# A helical minibinder on an S1-like domain

The starting design is a 92-residue minibinder that lays its first two helices against the strands and loops of its target, the S1-like domain of translation initiation factor 1A 2 from Methanosarcina mazei.

Target sequence: TRVRTPRKENHEVLATVGSLLGSKRVNLQCMDGVVRMGRIPGSKNKKMWIREGDIVIATPWEIQDSKADVIWKYT

Starting binder: NKEEKLVKEILKELLKIYFKLDSKSAKNRASDVIMKVLKKLDDGYSFDDIIKAIKEERNKYKGDSPEDKEFYDRIDEVIDYLEKKIKEFNNQ

Predicted complex (target, then binder):
Amino acid sequence: TRVRTPRKENHEVLATVGSLLGSKRVNLQCMDGVVRMGRIPGSKNKKMWIREGDIVIATPWEIQDSKADVIWKYT
Amino acid sequence: NKEEKLVKEILKELLKIYFKLDSKSAKNRASDVIMKVLKKLDDGYSFDDIIKAIKEERNKYKGDSPEDKEFYDRIDEVIDYLEKKIKEFNNQ
């Protein structure tokens, strides 16, 4: 598969990165209309370099919908 | 990697439309187009097929809804831009 897409069954949303908040946090303008604080993963096997204007896929937190995990970045 | 760059450009332009729209109906139209484009990219369709799909969505407009007019006016500008980029990609 050539292009990663947001999977509705996994509650994934497409978003653009807004301001960078430091400490691996970013503002996300999500395509579902919600602005969220996105958490950038600190995986030891993968670095994700996020810049303002980047397009990402995020997974909102179940209990705290104002936050999400960034799980993919379009390069 | 020219392919990845063009994918990002297509998504960027469509997302610009989505975020500029004011009405729920227009945003839903833009969202549907974005999801259709993503699925076709995932399925390995060519960029020529992608622009054709965007034009097919554009051609559904009948001129009878102000909310939809907002979407269709903005998508016309993007179609012209993306056609140019896809032609450049194909001629590399």

Nothing here is measured: all structures and binding effects are computational predictions.

Along binder helix 1, Glu3 forms a salt bridge with target Arg2, while Val7 and Leu11 meet target Val3 and Tyr74, respectively. Binder Leu15 sits among target Leu14, Met31 and Ile55, followed by binder Tyr18 and Phe19. Helix 2 covers target Val3, Thr5, Pro6 and Met31.

Each step mutates the running best binder, and its mutations are kept only if it ranks better.

## The two contact helices

What does p.Glu4Asp/p.Glu13Gln/p.Phe19Trp do on helix 1? Predicted affinity rises, and all three mutations stay. Binder Phe19 lies against target Thr16 and Gln29, whereas tryptophan keeps only Gln29. Positions 4 and 13 make little or no contact, so the larger ring is a plausible cause, though the contacts do not explain the gain.

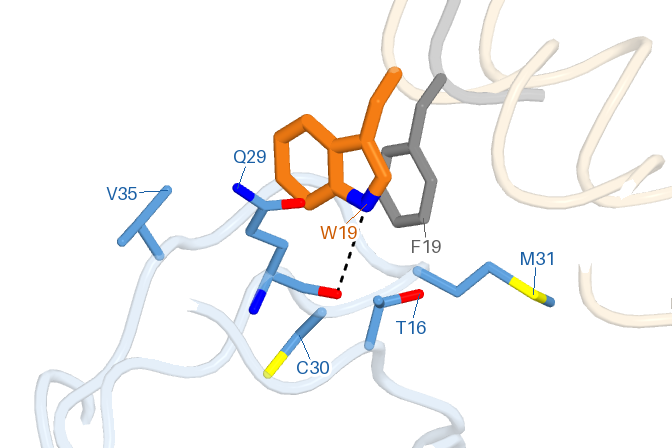
Binder p.Phe19Trp, with the old side chain gray, the new one orange, and target residues including Thr16 and Gln29 blue. Here and below, any dashes link polar atoms that lie close in one sampled model; some don't hold up in repeat predictions, and the text doesn't count them.

How does p.Glu3Tyr/p.Leu11Gly fare? It ranks worse, and the binder cannot be placed reliably. By now binder Glu3 has no lasting contact, but Leu11 rests on target Tyr74. Glycine removes that nonpolar side chain and tends to loosen helices, making it the likelier cause.

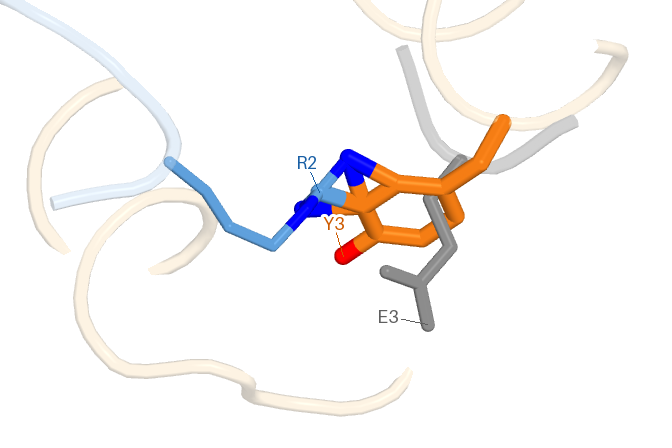
Binder p.Glu3Tyr with target Arg2.

What if both helices change, through p.Trp19Thr/p.Met35Phe/p.Asp42Tyr? Predicted affinity falls slightly. The binder sits differently: position 19 leaves target Gln29, position 35 moves from target Pro6 to Gln29, Cys30 and Met31, and position 42 trades target Thr5 for Asp32. New contacts need not add up to a better interface.

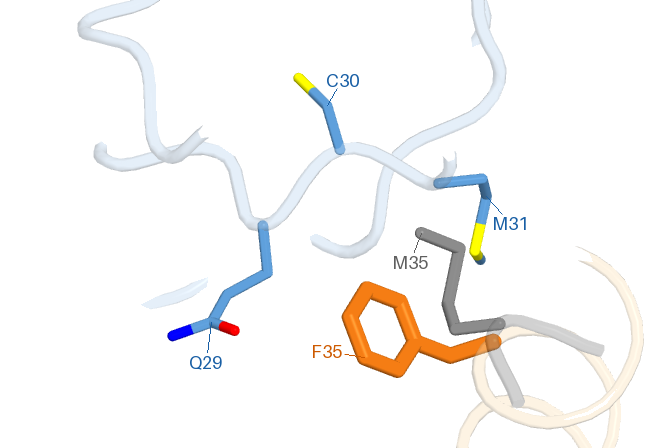
Binder p.Met35Phe with target Gln29, Cys30 and Met31, the old binder overlaid on the new pose.

Does p.Lys8Ile/p.Met35Phe/p.Leu38Ile alter the ranking? It ranks about the same. Binder position 8 exchanges a salt bridge to target Asp54 for packing against target Tyr74, and binder Phe35 and Ile38 both reach target Met31. The pose shifts and other contacts disappear, so gains and losses may cancel.

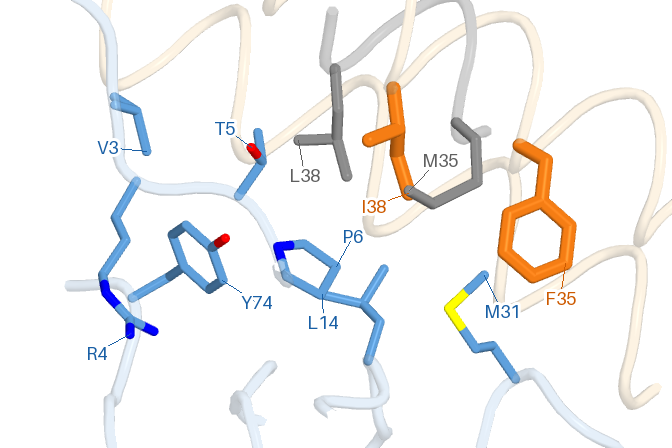
Binder p.Met35Phe/p.Leu38Ile with target residues including Thr5, Pro6 and Met31.

## Around the target's loops

What happens at the end of helix 2 with p.Asp42Ser/p.Tyr45Lys? The design is predicted to bind far better and becomes the running best. Binder Asp42 leans on target Thr5, whereas serine only brushes target Arg2, Val3 and Thr5. Loop position 45 makes no lasting contact either way. Helix 1 gains packing against target Tyr74 and Leu14, suggesting better seating, but neither mutation can be credited alone.

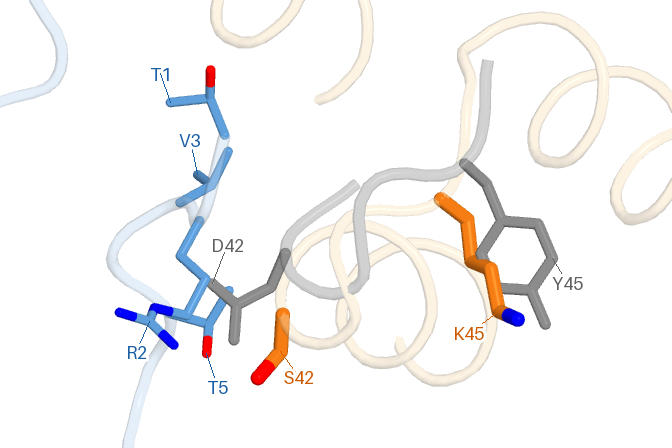
Binder p.Asp42Ser/p.Tyr45Lys with target Thr1, Arg2, Val3 and Thr5.

Where does p.Asn1Ser/p.Tyr18Leu lead? It ranks better, and both mutations carry forward. Leucine gives up the tyrosine's hydrogen bonds to the backbone of target Met31 and Gly33 but still touches Met31. Binder Ser31 now bonds to that methionine's backbone, while binder Lys8 loses its salt bridge. With position 1 out of contact, the smaller side chain at 18 may be letting helix 2 settle closer.

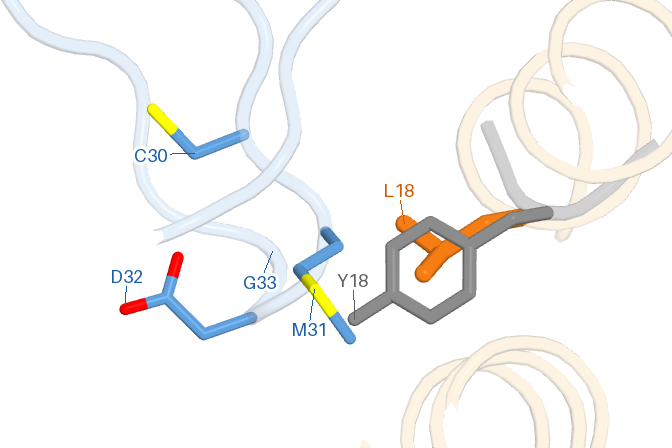
Binder p.Tyr18Leu with target Cys30, Met31, Asp32 and Gly33.

What should we expect of p.Asp4Glu/p.Trp19Tyr/p.Glu83Lys? Predicted affinity hardly changes. In the running best, binder Trp19 now spreads over target Gln29, Gly33, Val34 and Val35 and hydrogen-bonds to the backbone of target Cys30. Tyrosine preserves that bond and some packing. Binder Glu4 reaches target Tyr74 and Thr75, perhaps compensating, while position 83 stays out of contact.

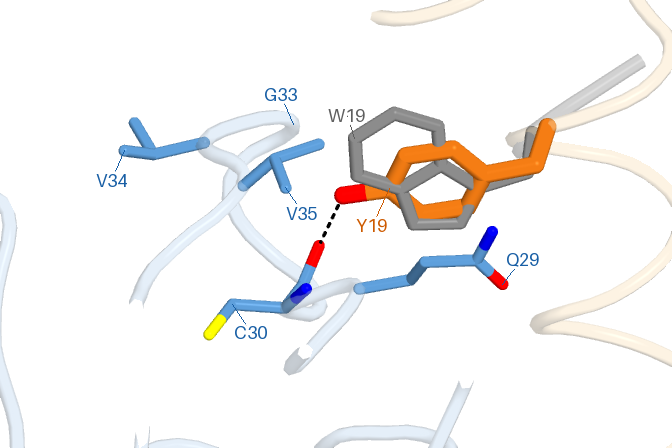
Binder p.Trp19Tyr with target Gln29, Cys30, Gly33, Val34 and Val35.

How about p.Ser1Asn/p.Leu41Phe? The ranking stays about level. Binder position 1 remains off the interface, and either side chain at 41 meets target Val3. This spot seems to accept a larger hydrophobic group without rewarding it.

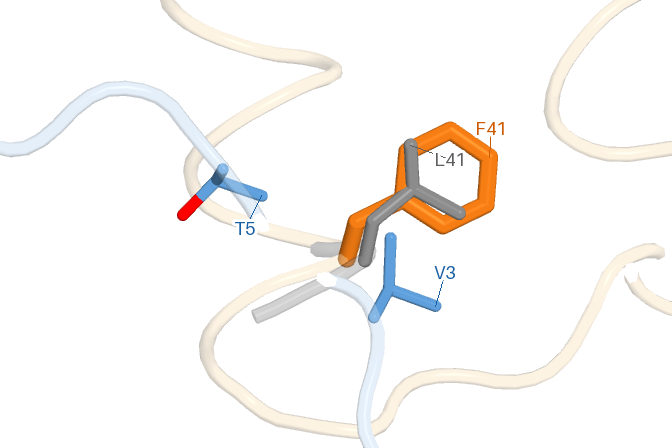
Binder p.Leu41Phe with target Val3 and Thr5.

## The strand surface and its borders

What follows from p.Leu15Ser/p.Trp19Arg? Predicted affinity falls sharply, and no dependable pose emerges. In the running best, binder Leu15 fits among target Leu14, Ala15, Met31 and Ile55, all nonpolar. Replacing it and the tryptophan with polar side chains probably removes much of the hydrophobic surface that positions helix 1.

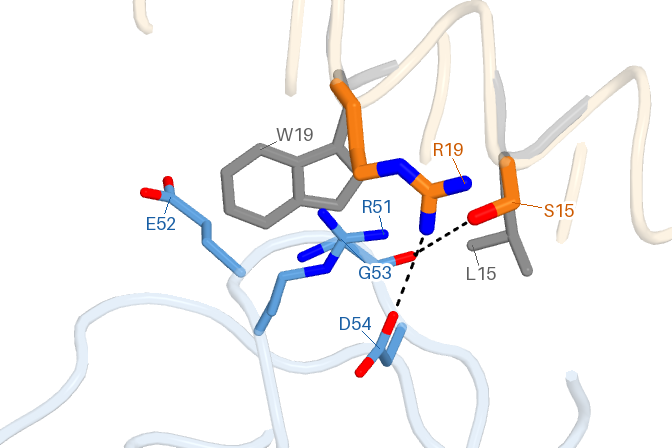
Binder p.Leu15Ser/p.Trp19Arg with target Arg51 through Asp54, the old binder overlaid on the new pose.

And p.Leu15Ala/p.Leu18Tyr? It ranks far worse. Of the leucine's partners, binder Ala15 retains only target Met31, probably leaving the patch underfilled. Binder Tyr18 regains its hydrogen bonds to the target backbone, but this reverses part of an earlier improvement and may add to the loss.

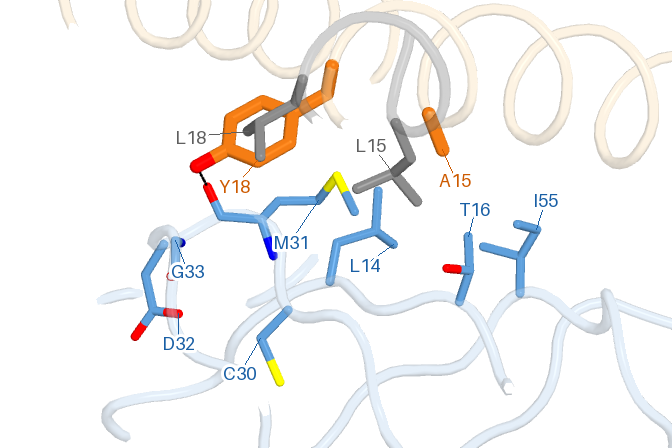
Binder p.Leu15Ala/p.Leu18Tyr with target residues including Leu14, Met31, Gly33 and Ile55.

At the rim, what does p.Asp4Tyr/p.Ser42Glu bring? Predicted binding is essentially unchanged. Binder Asp4 only grazes target Thr75, whereas tyrosine bonds to its backbone and contacts target Val3 and Tyr74. Position 42 loses a backbone hydrogen bond to target Arg2. Since an acid is tolerated here, charge removal alone is a doubtful explanation for the earlier gain involving binder Ser42.

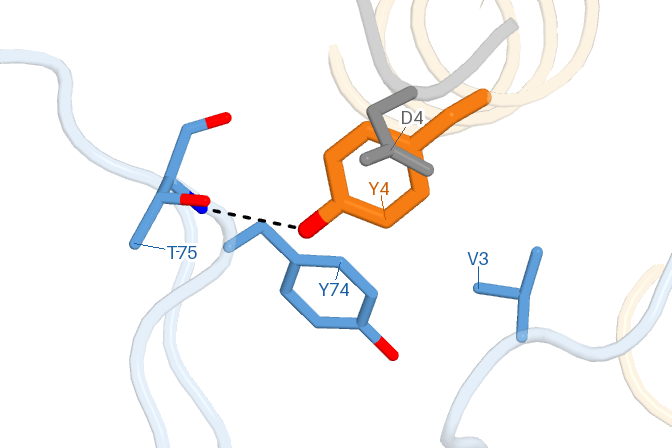
Binder p.Asp4Tyr with target Val3, Tyr74 and Thr75.

How does the design respond to p.Lys12Phe/p.Leu38Ser? The pair is predicted to diminish binding greatly. Binder position 12 touches target Ile55 either way. Binder Leu38 spans target Thr5, Pro6 and Met31, but serine reaches only Thr5. Losing that nonpolar cover is a likely cost, although binder Leu15 also slips off target Ala15 and Ile55, possibly crowded by the new ring.

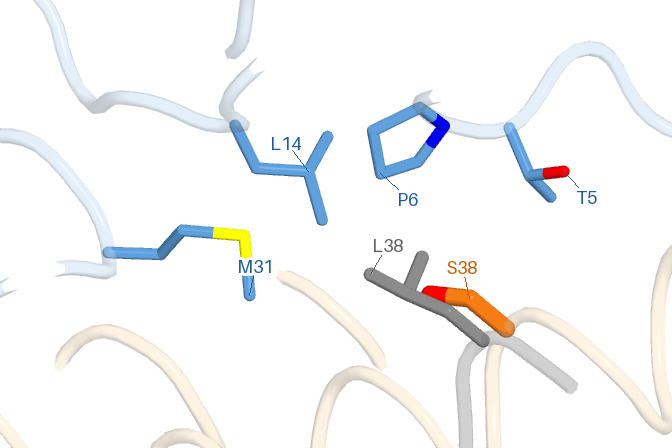
Binder p.Leu38Ser with target Thr5, Pro6, Leu14 and Met31.

What comes of p.Asp4Asn/p.Lys8Val/p.Leu15Tyr? The design is predicted to bind far worse. Binder Tyr15 bonds to the backbone of target Gln29 and Met31 but abandons target Leu14 and Ile55, and binder Trp19 loses its hydrogen bond. Position 8 also leaves target Ile55, while position 4 stays marginal. The tyrosine may be too long and polar for the leucine's place.

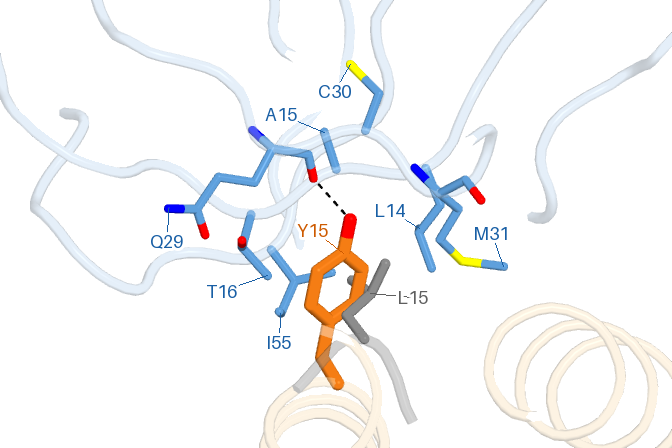
Binder p.Leu15Tyr with target residues including Leu14, Gln29, Met31 and Ile55.

Does p.Leu18Val/p.Asp43Trp make a difference? It ranks much the same. Binder Val18 still meets target Met31, and position 43 goes from skimming target Arg2 to no persistent contact. A compact aliphatic side chain appears sufficient at 18.

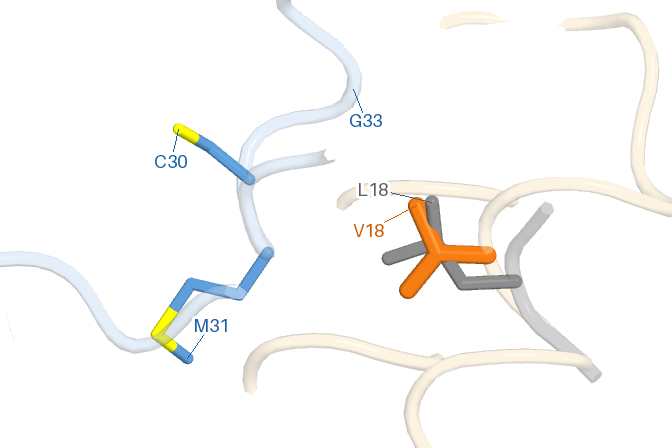
Binder p.Leu18Val with target Cys30, Met31 and Gly33.

## Along helix 1 and its neighbor

What is the effect of p.Val7Leu/p.Leu11Ala/p.Leu41Gln? Predicted affinity falls steeply, and the binder's placement becomes uncertain. Binder Val7, Leu11 and Leu41 together cover target Val3, Leu14 and Tyr74. Enlarging one, trimming another and making the third polar probably disrupts this cluster, though their effects cannot be separated.

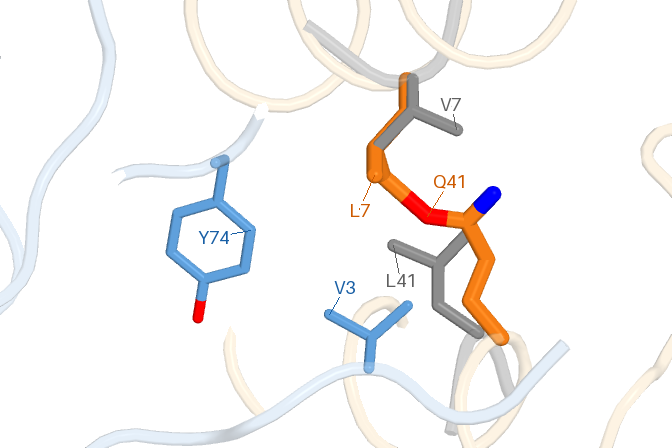
Binder p.Val7Leu/p.Leu41Gln with target Val3 and Tyr74, the old binder overlaid on the new pose.

Where does p.Lys12Leu/p.Trp19Tyr/p.Ser31Glu land? It ranks far worse. Binder Glu31 lies against target Met31 without the serine's hydrogen bond, and position 12 loosens from target Ile55. Binder Tyr19 bonds to target Thr16 and Gln29 instead of Cys30. Glutamate may fit poorly where serine approaches the backbone, but any of the three could contribute.

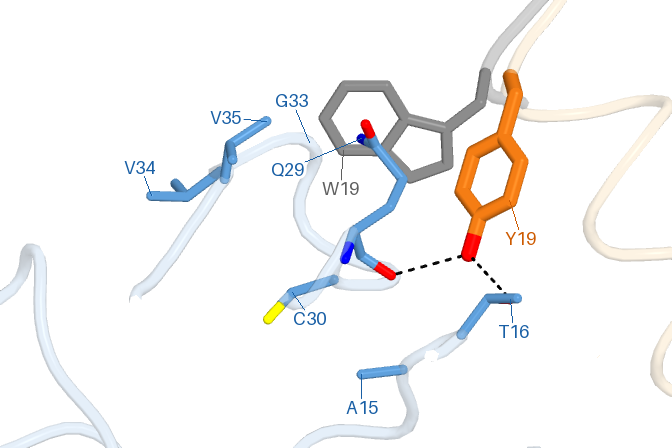
Binder p.Trp19Tyr with target residues including Thr16, Gln29 and Cys30.

What do the adjacent mutations p.Leu18Phe/p.Trp19Tyr do? They are predicted to diminish binding severely. Position 18 stays on target Met31, but binder Tyr19 again turns to target Thr16, leaving target Gly33 through Val35, and helix 1 loses contacts with target Leu14, Ile55 and Tyr74. Because an earlier step tolerates Tyr19 beside Leu18, the neighboring rings may together unseat the helix.

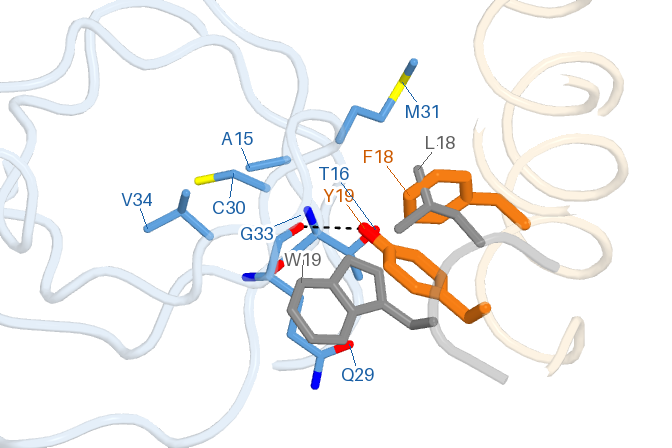
Binder p.Leu18Phe/p.Trp19Tyr with target residues including Thr16, Gln29 and Met31.

How does p.Leu11Ser/p.Trp19Lys compare? Predicted affinity falls. Binder Ser11 loses target Tyr74 and only skims target Leu14 and Ile55, while binder Lys19 replaces broad ring packing with a hydrogen bond to target Gln29. Both changes give up hydrophobic contact, which probably explains the decline.

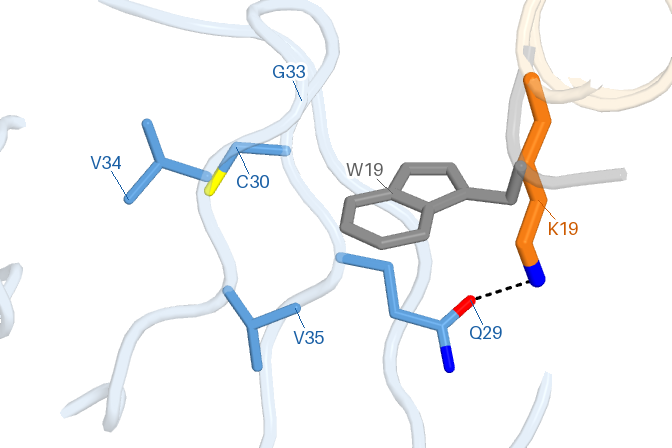
Binder p.Trp19Lys with target Gln29, Cys30, Gly33, Val34 and Val35.

## The whole interface

The overall best design carries p.Asn1Ser/p.Glu4Asp/p.Glu13Gln/p.Tyr18Leu/p.Phe19Trp/p.Asp42Ser/p.Tyr45Lys. It ranks far better than the start, and its interface is predicted with confidence.

Final binder: SKEDKLVKEILKQLLKILWKLDSKSAKNRASDVIMKVLKKLSDGKSFDDIIKAIKEERNKYKGDSPEDKEFYDRIDEVIDYLEKKIKEFNNQ

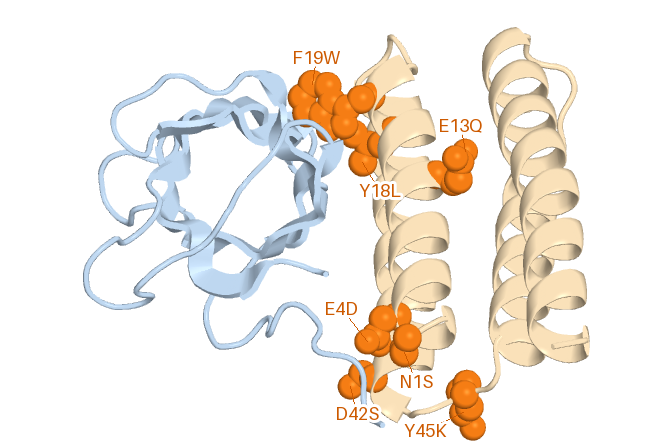
The final complex, with the target pale blue, the binder pale orange, and side chains that differ from the start as orange spheres.

The predictions favor a continuous nonpolar face, although every step combines mutations, so individual preferences remain inferences. Binder Leu15 fills the patch of target Leu14, Ala15, Met31 and Ile55. Binder Leu11 covers target Leu14 and Tyr74, Leu38 spans target Thr5, Pro6 and Met31, and binder Val7 and Leu41 meet target Val3.

Around that core, they favor tryptophan at binder position 19, with tyrosine tolerated only in some surroundings, leucine or valine at 18, and a small hydrogen-bonding serine at 31. Binder Ser42 and Lys45 are favored as a pair, whereas extra rim contacts from position 4 bring no evident gain. The predictions argue against tiny or polar replacements at 11, 15 and 38, bulky rings at 15 and 18, and positive charge at 19, even when a new hydrogen bond comes in exchange for the lost packing.